# Designing a nanobody against a STAS/SEC14 domain-containing protein

The target is a STAS/SEC14 domain-containing protein from Sphingomonadales.

Target sequence: MLRLTVSGFWAPADVPAFARAVGAETQRVRAIRDDFDVIVDSLEFPVQSNDVADLLTNVMTGGAPSTSGRFAVVVGSQLNRLQAERTLVHPRLRVFLSLAEAQDWLAG

Starting nanobody, numbered sequentially: QVQLVESGGGLVQAGGSLRLSCAASGFTISSANMYWYRQAPGKEREWVAAISANSDSTRYADSVKGRFTISRDNAKNTVYLQMNSLKPEDTAVYYCNVFNIYDWGDPDDYWGQGTQVTVSA

Predicted starting complex, target first:
Amino acid sequence: MLRLTVSGFWAPADVPAFARAVGAETQRVRAIRDDFDVIVDSLEFPVQSNDVADLLTNVMTGGAPSTSGRFAVVVGSQLNRLQAERTLVHPRLRVFLSLAEAQDWLAG
Amino acid sequence: QVQLVESGGGLVQAGGSLRLSCAASGFTISSANMYWYRQAPGKEREWVAAISANSDSTRYADSVKGRFTISRDNAKNTVYLQMNSLKPEDTAVYYCNVFNIYDWGDPDDYWGQGTQVTVSA
Repeated sequence: MLRLTVSGFWAPADVPAFARAVGAETQRVRAIRDDFDVIVDSLEFPVQSNDVADLLTNVMTGGAPSTSGRFAVVVGSQLNRLQAERTLVHPRLRVFLSLAEAQDWLAG
Repeated sequence: QVQLVESGGGLVQAGGSLRLSCAASGFTISSANMYWYRQAPGKEREWVAAISANSDSTRYADSVKGRFTISRDNAKNTVYLQMNSLKPEDTAVYYCNVFNIYDWGDPDDYWGQGTQVTVSA
């Protein structure tokens, strides 16, 4: 399982920096298996500016070809949930308000 | 094949101006997010400016706001960095970058060779 953690307010360049780190971790895990699950811990990740949010949406859509596993996105507020559910649409992706619920879904 | 080539660097006195160019080939800059970075000797590379795909949305690092302007000329497939009111602290190698992703393990992450900017007191 790949666990990603994001926090704070980002500038546009923080998105490529994050994606480069995700890419390195993906290469390590994919050397072993191609069906790994992903959990994104965004509990401390406030609503971002529109340009950062658009960049992050593009990064998250790149996840679908990267693994056959599931994506659990954990958000810190109902506002963030609404934004994530509107922009991150995929049959293997779900949005949660707690890590416990996300982990339970990935276990079943 | 994607290529980025920076030019326009040089030696300039403090308070002066330079315009850097980043000529792109192998992709269309209007559909790409384009970035300028810089790296001073002994320091980590730092982000300077960004211009978003398919819009005129621009963002700047706090250290350059009001002095630097990123722009693009789609007809020439070229991104520019206009640098005004230059300070010795702006001395660095400046890099152009394009970053696009379709697969996390294999992103499109291309850099130019860099162009030296030296600002004398």

All structures and binding effects here are a model's best guesses, computed rather than measured.

## Design 1: Asn97Trp, Trp104Asn

Problem: In the nanobody's CDR3 loop, Asn97 hydrogen-bonds to target Arg20, while Trp104 nestles among target residues including Leu2, Val22, Met60 and Phe71. What if they trade side chains?

Solution: The swap is predicted to be very harmful, and no reliable binding pose emerges. Asparagine probably cannot fill the greasy pocket, though crowding at 97 may also contribute.

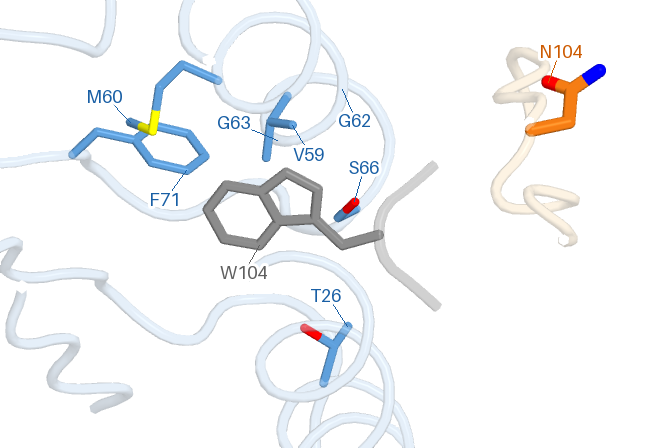
Trp104Asn, laid onto the earlier pose near target Val59, Met60 and Phe71, with the old side chain gray, the new one orange and target residues blue. The close-ups each come from a single predicted structure, whose polar contacts are dashed; a bond that most other predictions lack is treated as absent in the text.

## Design 2: Phe99Gln, Ile101Trp, Asp103Gln

Problem: Nanobody Phe99 lies against target Pro16, Ala19 and Arg20, Ile101 touches target Val59, and Asp103 forms a salt bridge with target Arg30. How does replacing all three fare?

Solution: It ranks far worse, with no trustworthy placement on the target. Lost aromatic packing, added bulk or the missing charge could each be responsible.

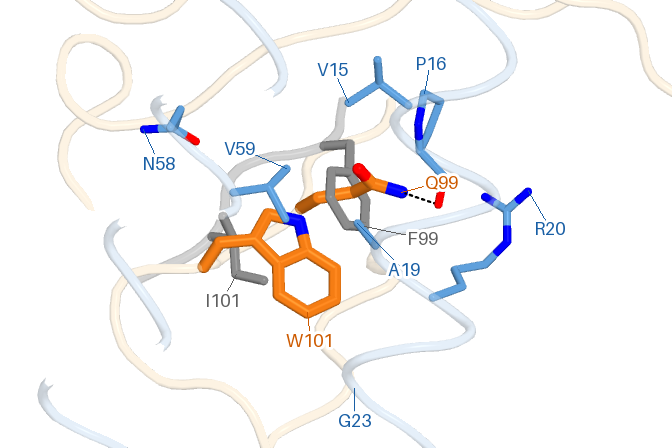
Phe99Gln and Ile101Trp near target Pro16, Arg20 and Val59.

## Design 3: Asn97Tyr, Phe99Gln

Problem: Nanobody Asn97 and Phe99 both meet target Arg20, through a hydrogen bond and packing respectively. What happens with the ring at 97 and the amide at 99?

Solution: Predicted affinity decreases sharply. Tyr97 still bonds to target Arg20 and reaches Pro16, but Gln99 retains only target Ala19. A flexible polar chain may cover this helix poorly.

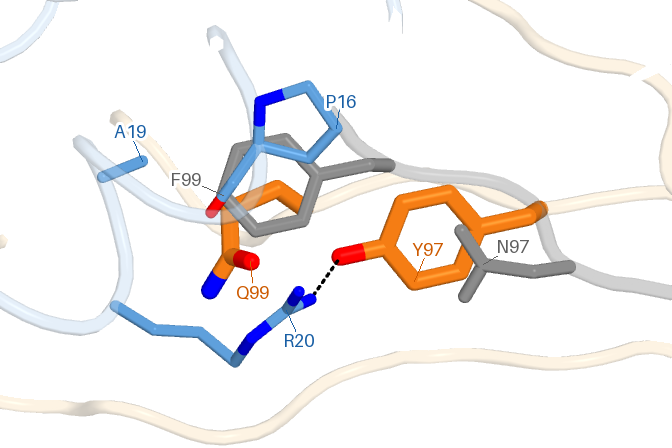
Phe99Gln and Asn97Tyr beside target Pro16, Ala19 and Arg20.

## Design 4: Ser52Thr, Ser57Tyr

Problem: In CDR2, Ser52 makes no consistent contact and Ser57 only grazes target Asp51. What does enlarging both do?

Solution: The pair is predicted to be helpful and becomes the baseline. Thr52 meets target Asp51, Asp54 and Leu55, hydrogen-bonding to Asp54, while Tyr57 rests on target Asn50, Asp51 and Asp54. The extra coverage presumably outweighs losing the bond from nanobody Asn97 to target Arg20.

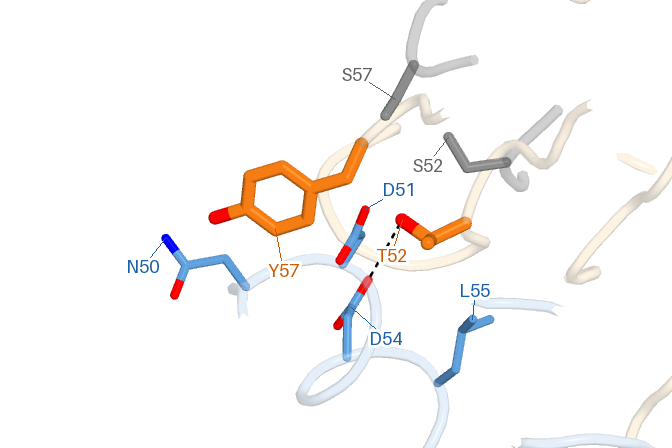
Ser52Thr and Ser57Tyr with target Asn50, Asp51, Asp54 and Leu55.

## Design 5: Ile101Val, Gly105Leu, Asp106Asn

Problem: Nanobody Ile101 now touches target Ala19, Asn58 and Val59, Gly105 makes a backbone hydrogen bond to target Gln27, and Asp106 has no lasting contact. How does this CDR3 combination compare?

Solution: It scores above the baseline, so all three mutations carry forward. Leu105 lies along target Thr26, Gln27 and Arg30, plausibly covering helix surface that glycine cannot. Val101 gives up target Ala19, and Asn106 stays unengaged. Nanobody Asp103 exchanges its salt bridge for packing against target Pro65.

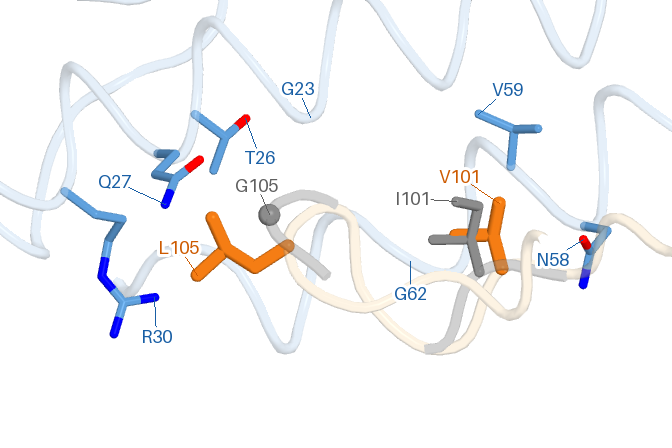
Ile101Val and Gly105Leu near target Thr26, Gln27, Arg30, Asn58 and Val59.

## Design 6: Pro107Ile

Problem: Pro107 in CDR3 has no regular partner on the target. Does isoleucine change anything?

Solution: The mutation is computed to be favorable and joins the baseline. Ile107 only brushes target Ala19 and Gly23, so the gain may come from the loop resettling without proline's rigid ring. Nanobody Trp104 gains a backbone-to-backbone hydrogen bond with target Gly62, and Asn97 regains target Arg20, although CDR2 sheds some packing.

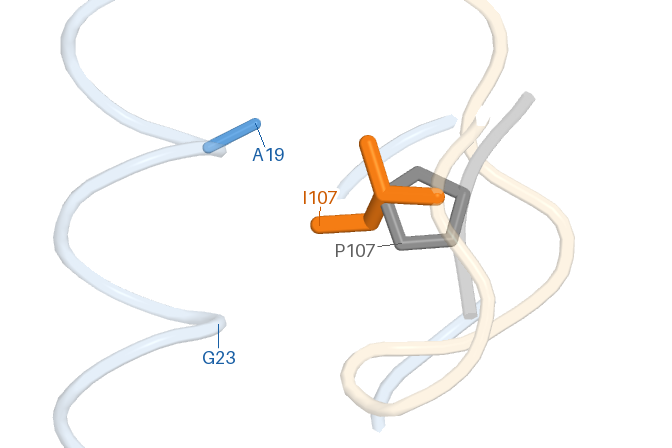
Pro107Ile beside target Ala19 and Gly23.

## Design 7: Tyr35Trp, Asp103Tyr, Asp109Leu

Problem: Nanobody Tyr35 rests on target Pro12 and Pro16, Asp103 touches target Gly62 and Pro65, and Asp109 forms a salt bridge with target Arg20. What do three larger, more hydrophobic residues do?

Solution: They rank far worse, and the pose becomes too uncertain to read. Crowding at the prolines or losing the salt bridge are possible causes.

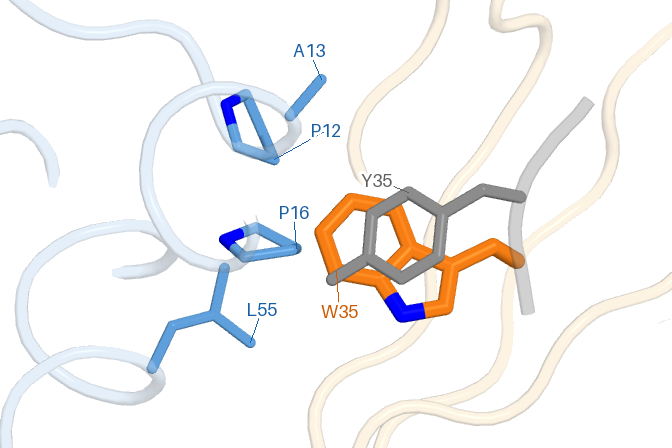
Tyr35Trp near target Pro12, Ala13, Pro16 and Leu55.

## Design 8: Tyr57Glu, Val101Ile, Leu105Gly

Problem: Nanobody Tyr57 contacts target Asp51, Val101 touches target Val59, and Leu105 covers target Thr26, Gln27 and Arg30. What if 57 turns acidic while the other two revert?

Solution: The design scores far below the baseline. Glu57 hydrogen-bonds to the backbone of target Asp51 but brings two negative charges together. Gly105 offers just a backbone bond to target Gln27, while Ile101 keeps target Val59. Repulsion and lost packing probably both hurt.

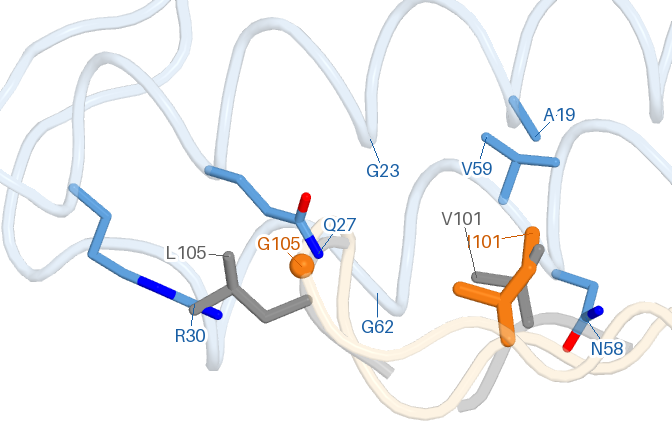
Leu105Gly and Val101Ile near target Gln27, Arg30 and Val59.

## Design 9: Phe99Glu, Asp103Tyr

Problem: Nanobody Phe99 lies against target Arg20 and its helix, and Asp103 meets target Gly62 and Pro65. How does an acid at 99 with a ring at 103 fare?

Solution: The pair is computed to be strongly unfavorable. Glu99 touches target Pro16 and Ala19 but forms no salt bridge with Arg20. Tyr103 trades its packing for a backbone bond to target Gly62. Either loss of packing could matter.

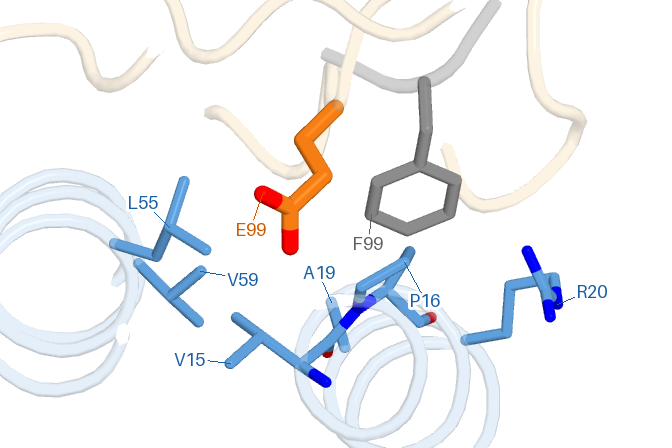
Phe99Glu near target Pro16, Ala19 and Arg20.

## Design 10: Ala50Ile, Val101Thr, Asp109Tyr

Problem: Nanobody Ala50 touches target Pro12, Val101 touches target Val59, and Asp109 pairs with target Arg20. What follows from changing all three?

Solution: Predicted affinity decreases steeply, and the nanobody shifts position. Ile50 loses its contact, Thr101 meets target Val59 and Gly62, and Tyr109 abandons the salt bridge for target Pro16. Framework Trp47 slips off target Ala11 and Ala13, suggesting that the bulkier residues disturb the fit.

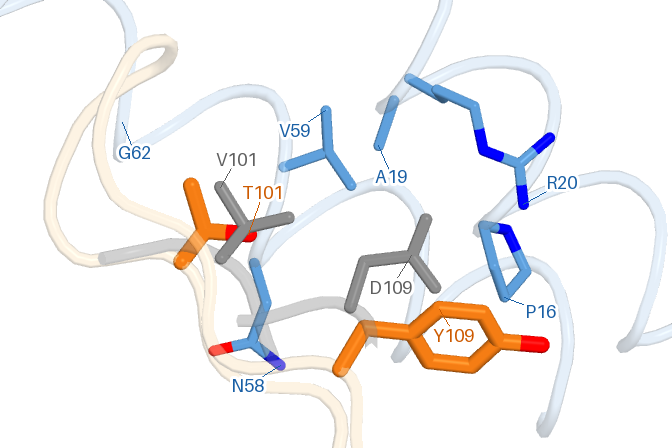
Val101Thr and Asp109Tyr near target Pro16, Arg20, Val59 and Gly62.

## Design 11: Phe99Tyr

Problem: The ring of nanobody Phe99 spans target Pro16, Ala19 and Arg20. What does one added hydroxyl do?

Solution: This design ranks worse. Tyr99 hydrogen-bonds to the backbone of target Pro16, but neither it nor nanobody Asn97 now engages target Arg20. The new bond apparently fails to repay those losses.

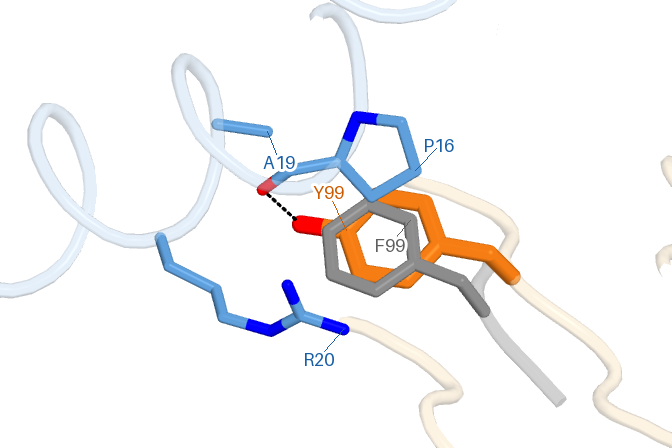
Phe99Tyr with target Pro16, Ala19 and Arg20.

## Design 12: Arg59Tyr, Phe99Val, Asp103Tyr

Problem: Nanobody Arg59 touches target Pro12, hydrogen-bonds to Ser49 and forms a salt bridge with Asp51. Phe99 covers target Pro16, Ala19 and Arg20, and Asp103 meets target Gly62 and Pro65. What if all three change?

Solution: The combination is predicted to be very harmful, and the pose moves. Tyr59 contacts target Asp51 and hydrogen-bonds to Asp54, but cannot supply a positive charge, a plausible cost at this acidic patch. Val99 keeps the same partners, while Tyr103 holds none steadily.

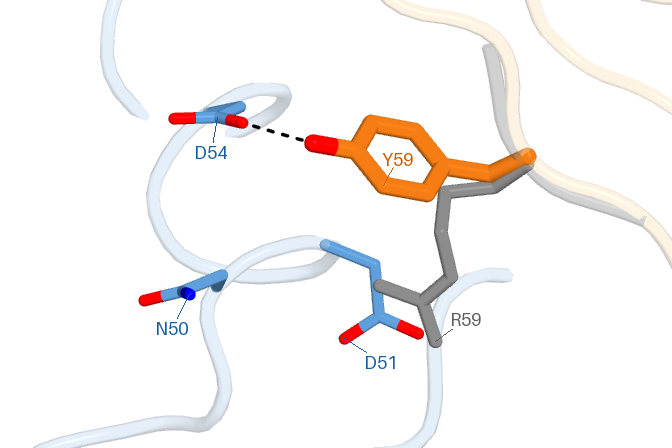
Arg59Tyr near target Asn50, Asp51 and Asp54, with the old nanobody laid onto the new pose.

## Design 13: Leu105Gly

Problem: Nanobody Leu105 lies along target Thr26, Gln27 and Arg30. What does restoring glycine alone do?

Solution: It scores far below the baseline. Gly105 scarcely reaches target Arg30, and nanobody Trp104 loses its bond to target Gly62. This isolates leucine's value, which probably combines helix coverage with steadying the loop.

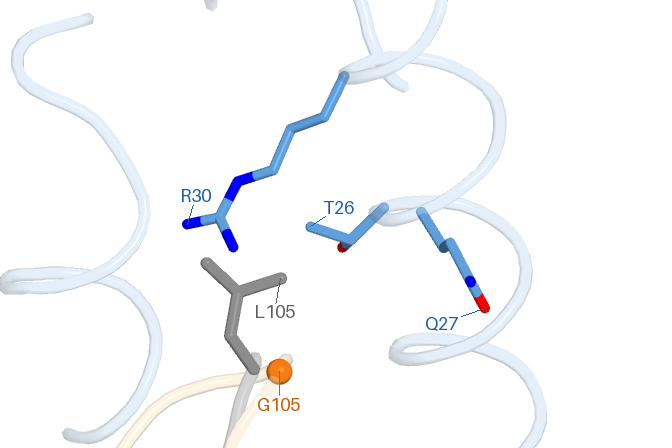
Leu105Gly beside target Thr26, Gln27 and Arg30.

## Design 14: Tyr57Phe

Problem: Nanobody Tyr57 leans on target Asp51. Does its hydroxyl matter?

Solution: Removing it is predicted to be harmless, with essentially no change in rank. Phe57 makes the same contact, suggesting that the ring does the work. The baseline keeps tyrosine.

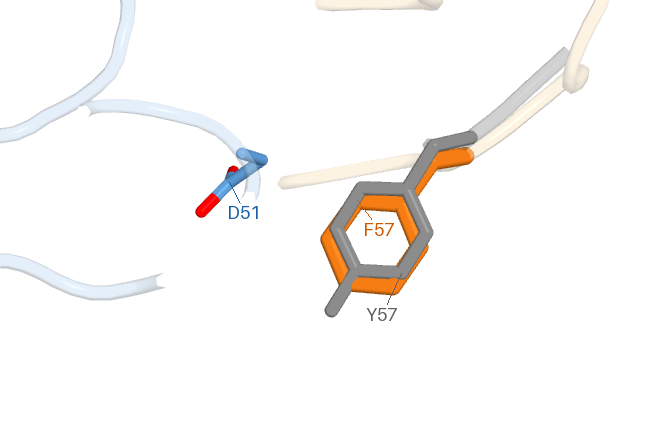
Tyr57Phe beside target Asp51.

## Design 15: Tyr57Leu, Val101Leu, Ile107Trp

Problem: Nanobody Tyr57 contacts target Asp51, Val101 contacts target Val59, and Ile107 skims target Ala19 and Gly23. How do different hydrophobic shapes compare?

Solution: Predicted affinity decreases. Yet Leu57 adds target Asn50, Leu101 adds target Ala19 and Asn58, and Trp107 settles on target Gly23 and Gln27. Nanobody Trp104 stops packing against target Ser66, but the contacts offer no clear explanation.

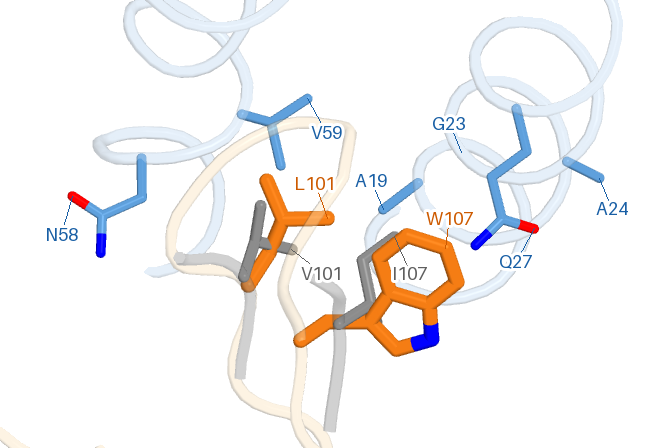
Val101Leu and Ile107Trp near target Gly23, Gln27, Asn58 and Val59.

## Design 16: Asn33Ile

Problem: In CDR1, Asn33 just grazes target Leu55. What happens when that leucine faces a hydrophobic partner?

Solution: The mutation is computed to be strongly unfavorable. Ile33 does nestle against target Leu55, while nanobody Arg59 loses its hydrogen bond to target Ser49. These small changes do not readily explain so large a drop.

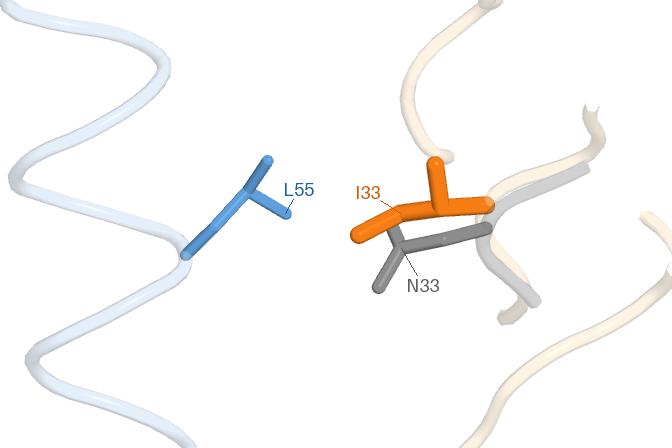
Asn33Ile beside target Leu55.

## Design 17: Tyr57Ser

Problem: Nanobody Tyr57 rests against target Asp51. Can the original serine stand in?

Solution: The reversion ranks far worse. Ser57 hardly reaches target Asp51, and CDR3 loses hydrogen bonds to target Arg20 and Gly62. Since phenylalanine is tolerated, the ring likely helps seat the nanobody.

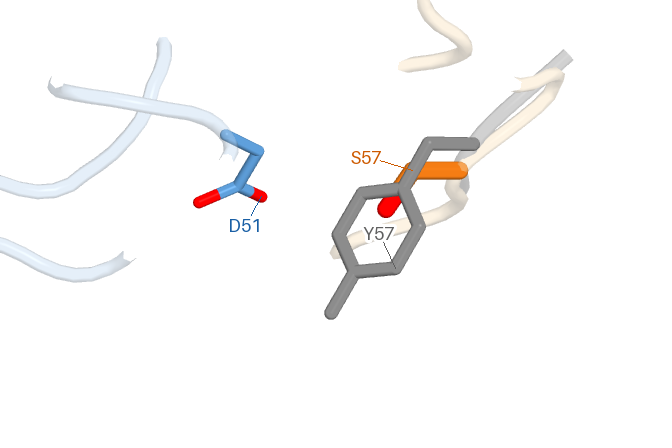
Tyr57Ser beside target Asp51.

## Design 18: Tyr35Val

Problem: Nanobody Tyr35 spans target Pro12 and Pro16. How does a compact hydrophobic residue fare here?

Solution: It scores far below the baseline. Val35 makes no steady contact, and nanobody Asn97 and Phe99 both lose target Arg20. Prolines stack well against aromatic rings, and valine is probably too short to substitute.

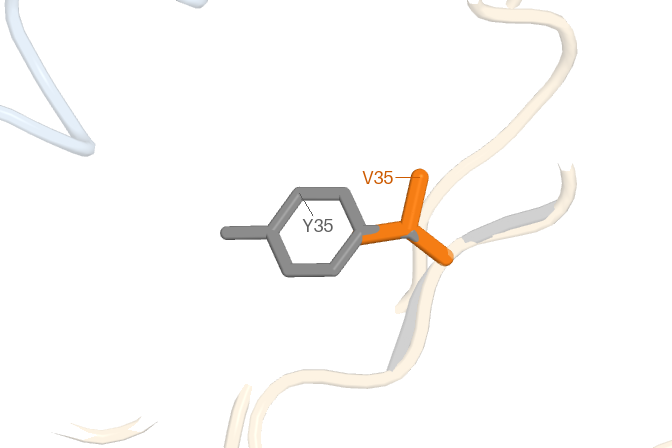
Tyr35Val, with the old nanobody laid onto the new pose and no target residue close enough to draw.

## The final design

Design 6 is the best overall, carrying Ser52Thr, Ser57Tyr, Ile101Val, Gly105Leu, Asp106Asn and Pro107Ile. It ranks far better than the starting nanobody, with a confidently predicted interface.

Final sequence: QVQLVESGGGLVQAGGSLRLSCAASGFTISSANMYWYRQAPGKEREWVAAITANSDYTRYADSVKGRFTISRDNAKNTVYLQMNSLKPEDTAVYYCNVFNVYDWLNIDDYWGQGTQVTVSA

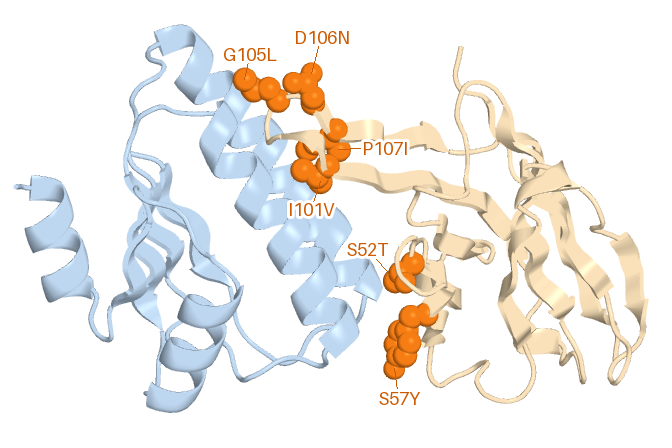
The final complex, with the target pale blue, the nanobody pale orange and mutated side chains as orange spheres.

## What this target wants

The predictions favor a CDR3 with Trp104 in the target's hydrophobic pocket, although that residue is never changed alone. Leu105 covers the adjacent helix, and isoleucine outranks proline at 107. At target Arg20, the favored arrangement combines the plain ring of Phe99, a hydrogen bond from Asn97 and a salt bridge from Asp109.

Elsewhere, the models favor nanobody Tyr35 across the target's Pro12 and Pro16, with Trp47 and little Ala50 alongside. Target Asp51 suits an aromatic ring at 57 and a positive Arg59. The cases for Trp47, Ala50, Arg59, Asn97 and Asp109 rest on contacts or combined mutations, so they are less certain.

The predictions argue against stripping nanobody positions 35, 57 or 105 down to small residues, adding a hydroxyl at 99, or placing isoleucine at 33. An acid facing target Asp51 also looks risky, and extra contacts alone do not guarantee higher predicted affinity.